# Side-chain swaps in a minibinder against a Penicillium DUF7053 protein

A leucine lying against both helices of a 66-residue minibinder marks the site considered here, on a DUF7053 domain-containing protein from Penicillium. The site also offers aromatic rings, glycine-containing loops and arginines.

Target sequence: MQRQSELSSLTFLHDSVSEETIIARLQDHRSMIEQNPLVIHYERCPAPADASDESVHVWFTLTDRIDYVPGLLQGKIHYQASFHDTPRGLRTHIHAPLGVEIWNEWTVCSNRTGSEVEPELKDKPEGVYLREKVELRCPFGMAFFVRRNIEKSHSTLVERLSESVAGAAMEGHSSHGGASICHDRAAPPA

Starting binder: SKAEEAEEISKREFNKIEDEGDRIIREAAELDPEDARELRRRAFIRFKKEIEEIFIAAMEIALSEN

The predicted pose of the binder on its target:
Amino acid sequence: MQRQSELSSLTFLHDSVSEETIIARLQDHRSMIEQNPLVIHYERCPAPADASDESVHVWFTLTDRIDYVPGLLQGKIHYQASFHDTPRGLRTHIHAPLGVEIWNEWTVCSNRTGSEVEPELKDKPEGVYLREKVELRCPFGMAFFVRRNIEKSHSTLVERLSESVAGAAMEGHSSHGGASICHDRAAPPA
Amino acid sequence: SKAEEAEEISKREFNKIEDEGDRIIREAAELDPEDARELRRRAFIRFKKEIEEIFIAAMEIALSEN
């Protein structure tokens, strides 16, 4: 089995919501779990005895429902995951059956003024972006199936997060009485 | 390499199963409810075995390189 870099994505979220607001949403672990369409059950658990340096992270036990053949064959996968808040987002590490391990890193990036703009954002519309990087370790015969399921579930998760962010921005700007010019303001107060 | 070969074989076999599954679902939609239920049940049993065999075979290929 060999660890591989399998997925990288960069998604526009919003033109004006603060980076801190998005980071806080990523660090709401239960909300992040609930945005994943495959998860049907989750529960906080203690760190496993062999967690090593991840023993100080937040741990859950989770159950996913997997469609092996849509409409005909489904199954359940039980696994554990650690959640570790980072300065700009979140890292997760999944421990699944058959030696499958998945590392995910979510990072909030921006090409708005105030900080150095990352090279990959210099030619993109001004706003706040979400970067996702995924690394997978699994038996090579399973890699195609595991990768496809990650791509599908995380695409839906990012879409739901983006809609939630857009909804929150609209509520902040939809107050009656001509406050429309406020929706382009910088991040809300800390 | 054997790892790349195992992934390509797995990809082909999963794609074949999905295509056959779609065809079976369309066939079942044209049957009486009892016959459709029996067709789906047989397909469930068959596909479960086929997918398990794909995972086992891929594991054996990957382990043989180590």

All structures and effects on binding are computational judgements of a modelled interface, not measurements. Each mutant is built on the working design, the best binder so far, and compared with it.

## 1. p.Glu7Gln and p.Ile17Leu

On the binder's first helix, Glu7 forms a salt bridge with target Arg147, and Ile17 grazes target Val69. Modelled in complex, this mutant is seemingly a weaker binder. It has no reliable placement; losing the charge may matter, but the swaps cannot be separated.

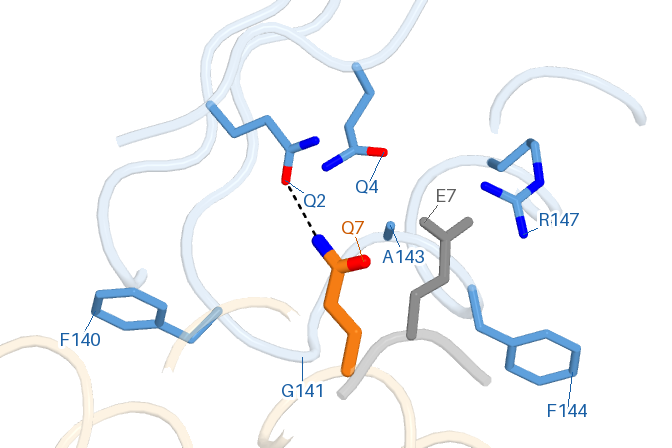
The p.Glu7Gln swap near target Ala143, Phe144 and Arg147, with the old side chain gray, the new one orange and target residues blue. The close-ups each come from a single predicted structure, whose polar contacts are dashed; the text counts only contacts that most of the models share.

## 2. p.Ala3Glu and p.Glu18Tyr

In the same helix, Ala3 rests on target Phe140, while Glu18 pairs with target Arg148. Together, these swaps are predicted to help binding, and both are carried forward. Glu3 keeps the Phe140 contact, and Tyr18 lies against target Pro70 and Arg148. Binder Ile17 and Ala62 also gain packing on target Val69 and Pro139, respectively. A ring spanning proline and arginine may offer more than an exposed ion pair, although Glu3 could contribute.

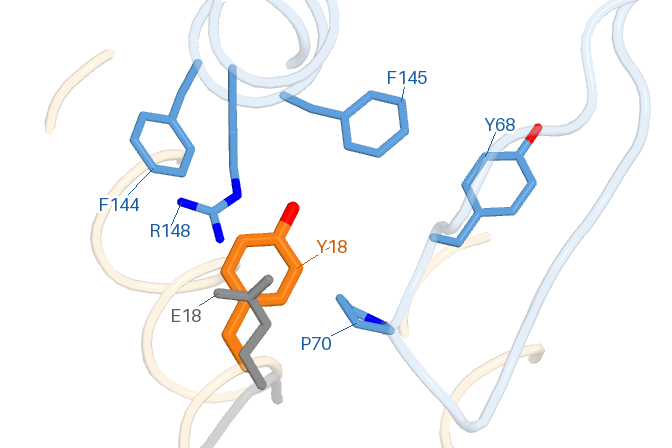
The p.Glu18Tyr swap with target Tyr68, Pro70 and Arg148.

## 3. p.Tyr18Asn and p.Glu65Tyr

Binder Tyr18 contacts target Pro70 and Arg148, and Glu65, in the binder's terminal loop, contacts target Met1. The pair is computed to reduce affinity. Both new residues only brush those partners. Asparagine is probably too small to replace the ring, though either swap could be responsible.

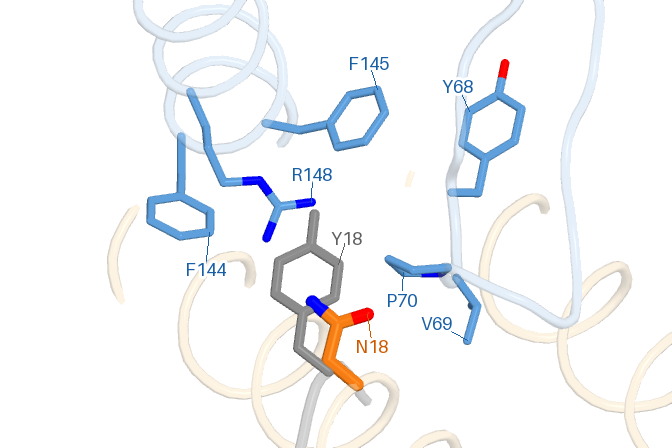
The p.Tyr18Asn swap beside target Tyr68, Val69, Pro70 and Arg148.

## 4. p.Phe47Val

Phe47, on the binder's second helix, sits against target Val69 and Leu72. Where this swap is made, predicted affinity falls steeply. No dependable arrangement of the complex emerges, plausibly because valine is too short for this hydrophobic patch and less suited to a helix.

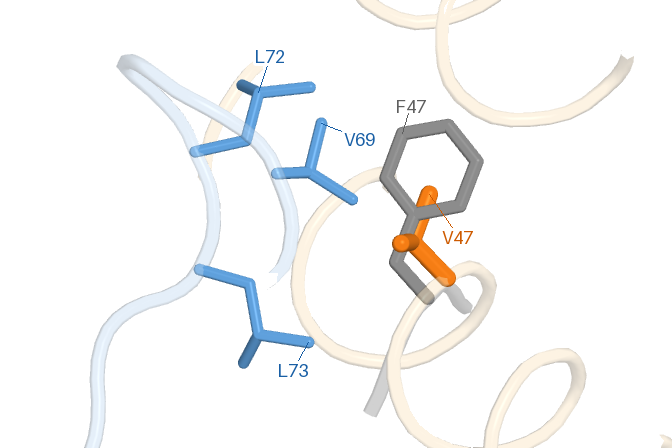
The p.Phe47Val swap with target Val69, Leu72 and Leu73.

## 5. p.Phe14Leu, p.Ile51Thr and p.Ile54Ser

Binder Phe14 meets target Phe144 and Phe145. On the second helix, Ile51 skims target Tyr68, Val69 and Leu73, and Ile54 skims target Gly141. Carrying these swaps, the binder is severely impaired in modelled binding. Its position is uncertain. Polar replacements for the isoleucines could weaken the interface or the binder's own core, but no swap is isolated.

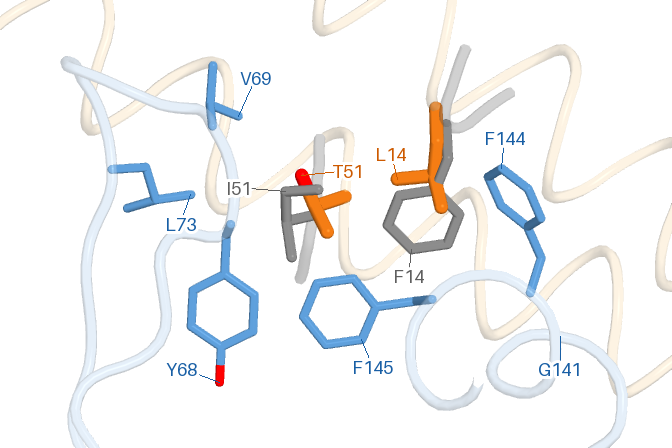
The p.Phe14Leu and p.Ile51Thr swaps among target Tyr68, Leu73, Phe144 and Phe145.

## 6. p.Ser10Ala and p.Phe14Leu

Binder Ser10 hydrogen-bonds to the backbone of target Gly141, a helical turn from where Phe14 meets target Phe144 and Phe145. Under these swaps, interaction is expected to be strongly disfavoured. The binder cannot be placed with confidence. Alanine lacks serine's bonding hydroxyl, a plausible cost, though the leucine's share is unresolved.

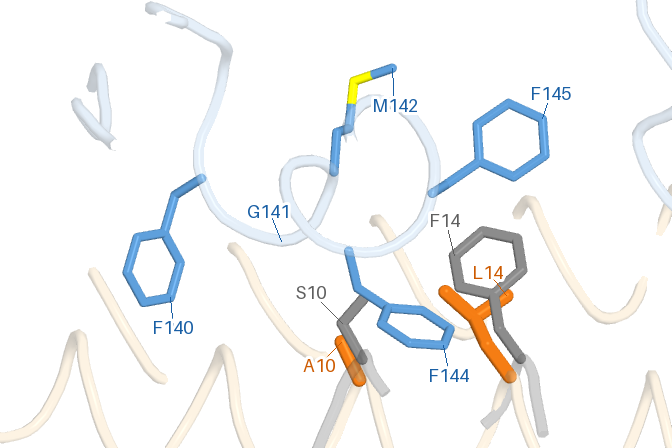
The p.Phe14Leu and p.Ser10Ala swaps near target Gly141, Phe144 and Phe145.

## 7. p.Phe47Leu

Leucine replaces the binder ring that covers target Val69 and Leu72. In the modelled complex, this mutant appears to be a much weaker binder. Leu47 retains only Val69, while binder Ile17, Ala43 and Met59 lose their packing on target Val69, Leu72 and Leu98, respectively. Taken with the valine result, this suggests that hydrophobicity is insufficient without phenylalanine's reach and broad face.

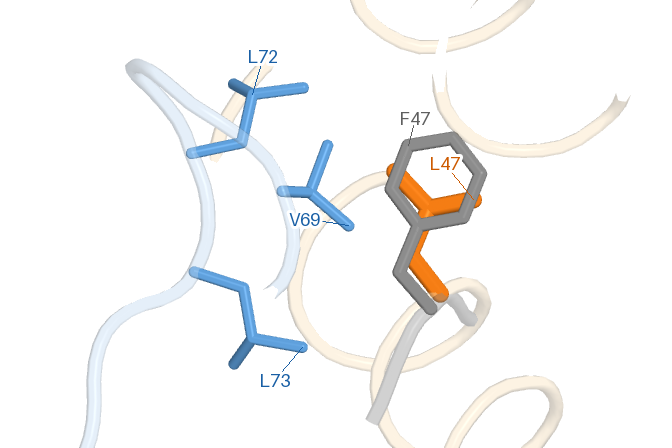
The p.Phe47Leu swap with target Val69, Leu72 and Leu73.

## 8. p.Glu3Asn, p.Glu7Lys and p.Ile54Val

Binder Glu3 rests on target Phe140, Glu7 forms salt bridges with target Arg3 and Arg147, and Ile54 lightly meets target Gly141. The combination is predicted to hurt binding badly. It yields no trustworthy geometry. Lysine near arginines suggests charge repulsion, although the other swaps may add to the loss.

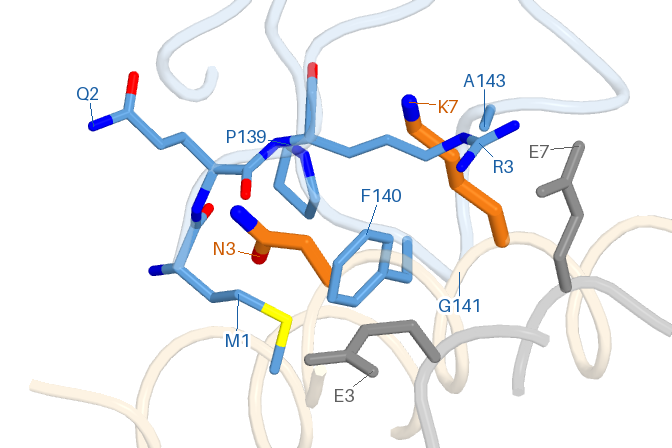
The p.Glu7Lys and p.Glu3Asn swaps, laid onto the earlier design's pose, near target Arg3, Phe140 and Ala143.

## 9. p.Glu3Asp and p.Ser10Asp

Both binder positions face one target loop, Glu3 touching its Phe140 and Ser10 bonding to its Gly141 backbone. For the computed complex, this is an affinity-reducing change. Asp3 only grazes target Arg3 and Phe140, Asp10 touches Gly141 without the hydrogen bond, and binder Ala62 loses target Pro139. Shorter reach at position 3 and the missing hydroxyl at position 10 may both count.

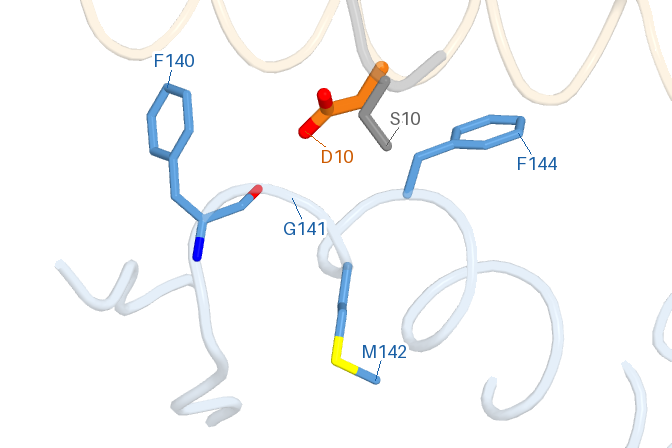
The p.Ser10Asp swap beside target Phe140, Gly141 and Met142.

## 10. p.Ile25Leu

Ile25, late in the binder's first helix, lies against target Gly71 and Leu72. With leucine here, predicted affinity climbs, and the swap joins the working design. Leu25 keeps the same partners, while binder Ala6 gains target Phe140 and binder Ile51 gains target Leu73. Moving the side-chain branch away from the backbone may let the helices settle more closely.

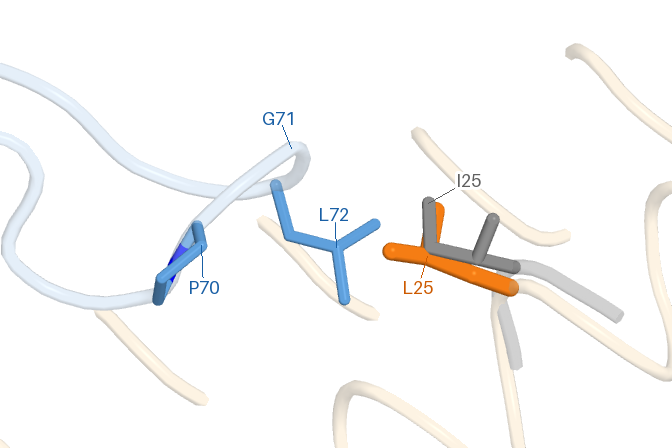
The p.Ile25Leu swap with target Pro70, Gly71 and Leu72.

## 11. p.Ile24Leu and p.Glu65Gln

Binder Ile24 leans on target Leu72, and Glu65 now hydrogen-bonds to the backbone of target Met1. Relative to the working design, the mutant is greatly impaired in predicted binding. Leu24 scarcely reaches Leu72 and Gln65 has no lasting partner, although binder Glu7 gains a salt bridge with target Arg3. Either weakened contact could underlie the decline.

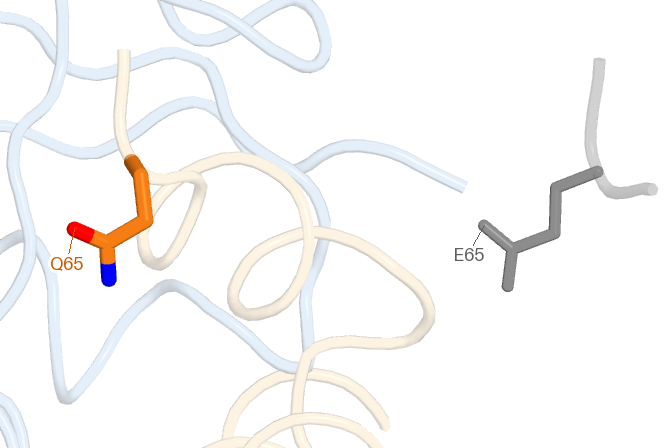
The p.Glu65Gln swap, with the old binder laid onto the new pose and no target residue near enough to draw.

## 12. p.Glu3His and p.Ala58Gly

Binder Glu3 now just brushes target Gln4, while Ala58, on the second helix, sits against target Gly141 and Met142. Interaction is expected to be disfavoured under these swaps. His3 bonds to the Gln4 backbone and meets target Phe140, but Gly58 makes only glancing contact, and binder Ile51 and Ala62 lose target Leu73 and Pro139, respectively. Glycine's missing methyl group and greater flexibility may outweigh any gain from histidine.

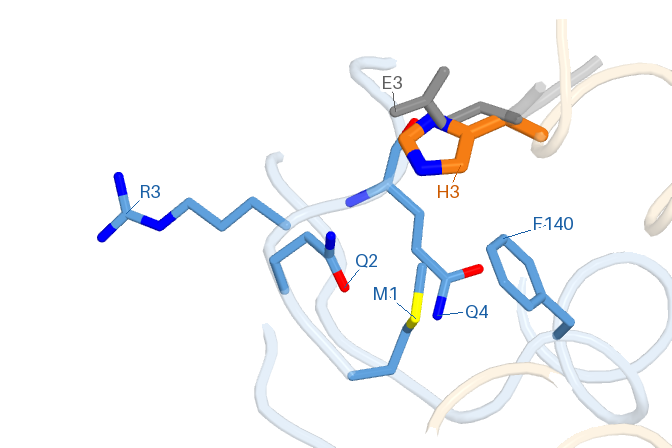
The p.Glu3His swap near target Arg3, Gln4 and Phe140.

## 13. p.Gly21Trp and p.Phe44Ile

Gly21, on the binder's first helix, lightly touches target Val69 and Leu72; Phe44, on the second, rests on target Leu73. As modelled, this mutant seems a far weaker binder. No convincing complex is obtained. Tryptophan probably crowds a close approach to the target, though an effect of Ile44 cannot be excluded.

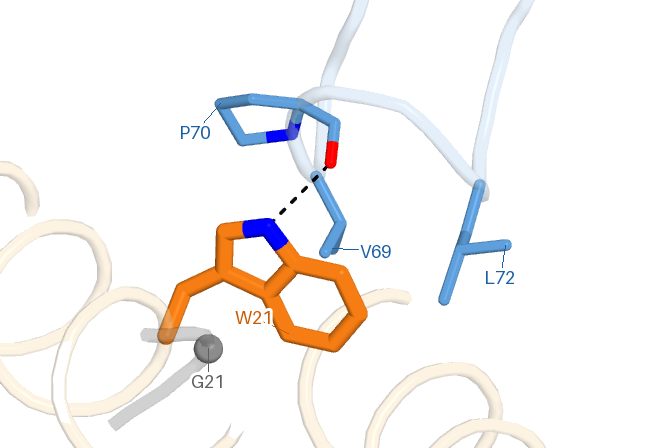
The p.Gly21Trp swap with target Val69, Pro70 and Leu72.

## 14. p.Phe44Ala

Here the binder ring resting on target Leu73 is cut back to a methyl group. This helps predicted binding and is carried forward. Ala44 only skims target Leu72 and Leu73. Binder Glu7 gains target Ala143, while binder Ile51 and Ala58 lose target Leu73 and Met142, respectively. These contacts do not readily explain the gain; alanine's preference for helices may contribute.

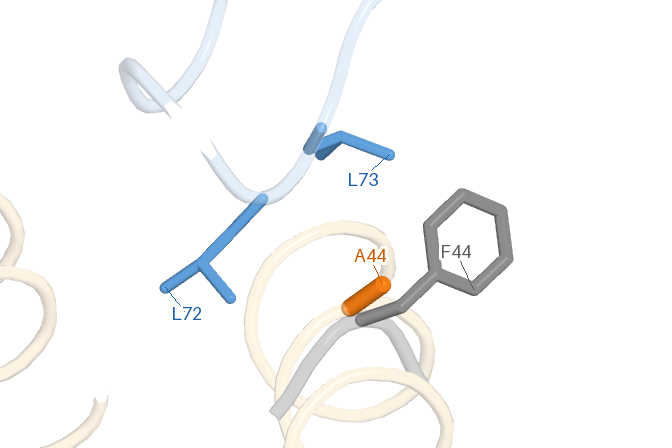
The p.Phe44Ala swap beside target Leu72 and Leu73.

## 15. p.Glu4Asp, p.Phe14Leu and p.Met59Gln

Binder Glu4 has no consistent target partner, Phe14 meets target Phe144 and Phe145, and Met59 touches target Leu98. The combination is computed to enhance affinity and is retained. Asp4 forms a salt bridge with target Arg3, Leu14 keeps Phe144, and Gln59 grazes target Met1, Pro139 and Phe140. Binder Glu7 trades its bridge with target Arg147 for backbone hydrogen bonds to target Gly141 and Ala143.

These polar contacts may outweigh packing lost at binder positions 14, 55, 58 and 59. Leu14 also occurs in mutants 5 and 6, so their losses may reflect the accompanying swaps or the different background.

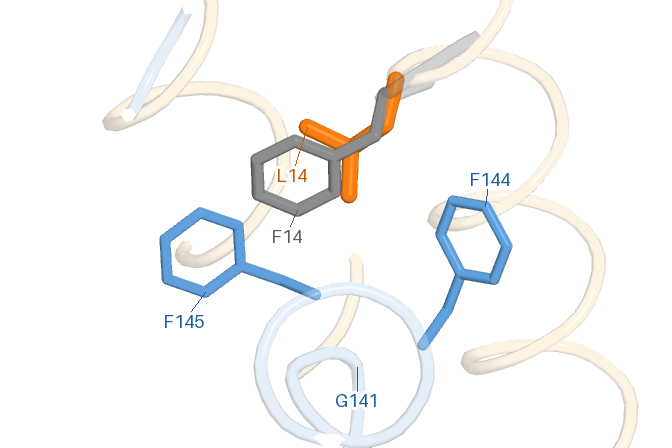
The p.Phe14Leu swap with target Gly141, Phe144 and Phe145.

## The resulting design and the target's preferences

Mutant 15 is the best overall and is predicted to bind far better than the start. It carries p.Ala3Glu, p.Glu4Asp, p.Phe14Leu, p.Glu18Tyr, p.Ile25Leu, p.Phe44Ala and p.Met59Gln.

Final sequence: SKEDEAEEISKRELNKIYDEGDRILREAAELDPEDARELRRRAAIRFKKEIEEIFIAAQEIALSEN

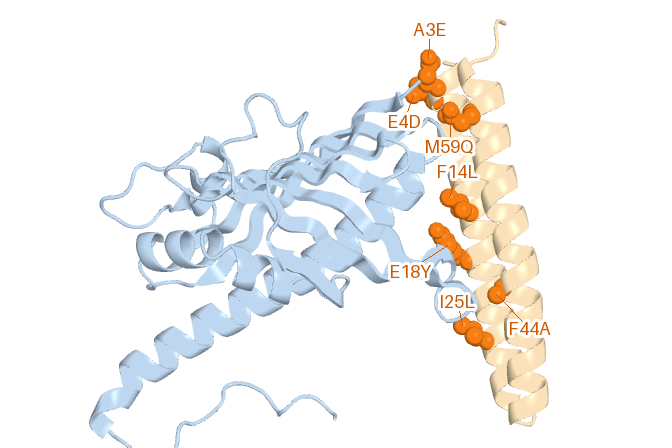
The whole final complex, with the target pale blue, the binder pale orange and side chains that differ from the start as orange spheres.

The predictions favour a fitted hydrophobic surface around target Val69 and Leu72. Single swaps give the firmest evidence, supporting phenylalanine at binder position 47, leucine at 25 and alanine at 44. Binder Ile17 and Ile24 extend this surface, while Leu14 and Phe55 cover target Phe144 and Phe145, respectively.

Combined swaps more tentatively favour tyrosine at binder position 18 against target Pro70 and Arg148, serine at 10 for the backbone of target Gly141, and acidic residues at 4 and 7 near target Arg3. By the same predictions, a binder should avoid smaller aliphatic residues at 47 and, less certainly, bulk at 21, positive charge at 7, polar residues at 51 and 54, glycine at 58, and leucine at 24 combined with glutamine at 65.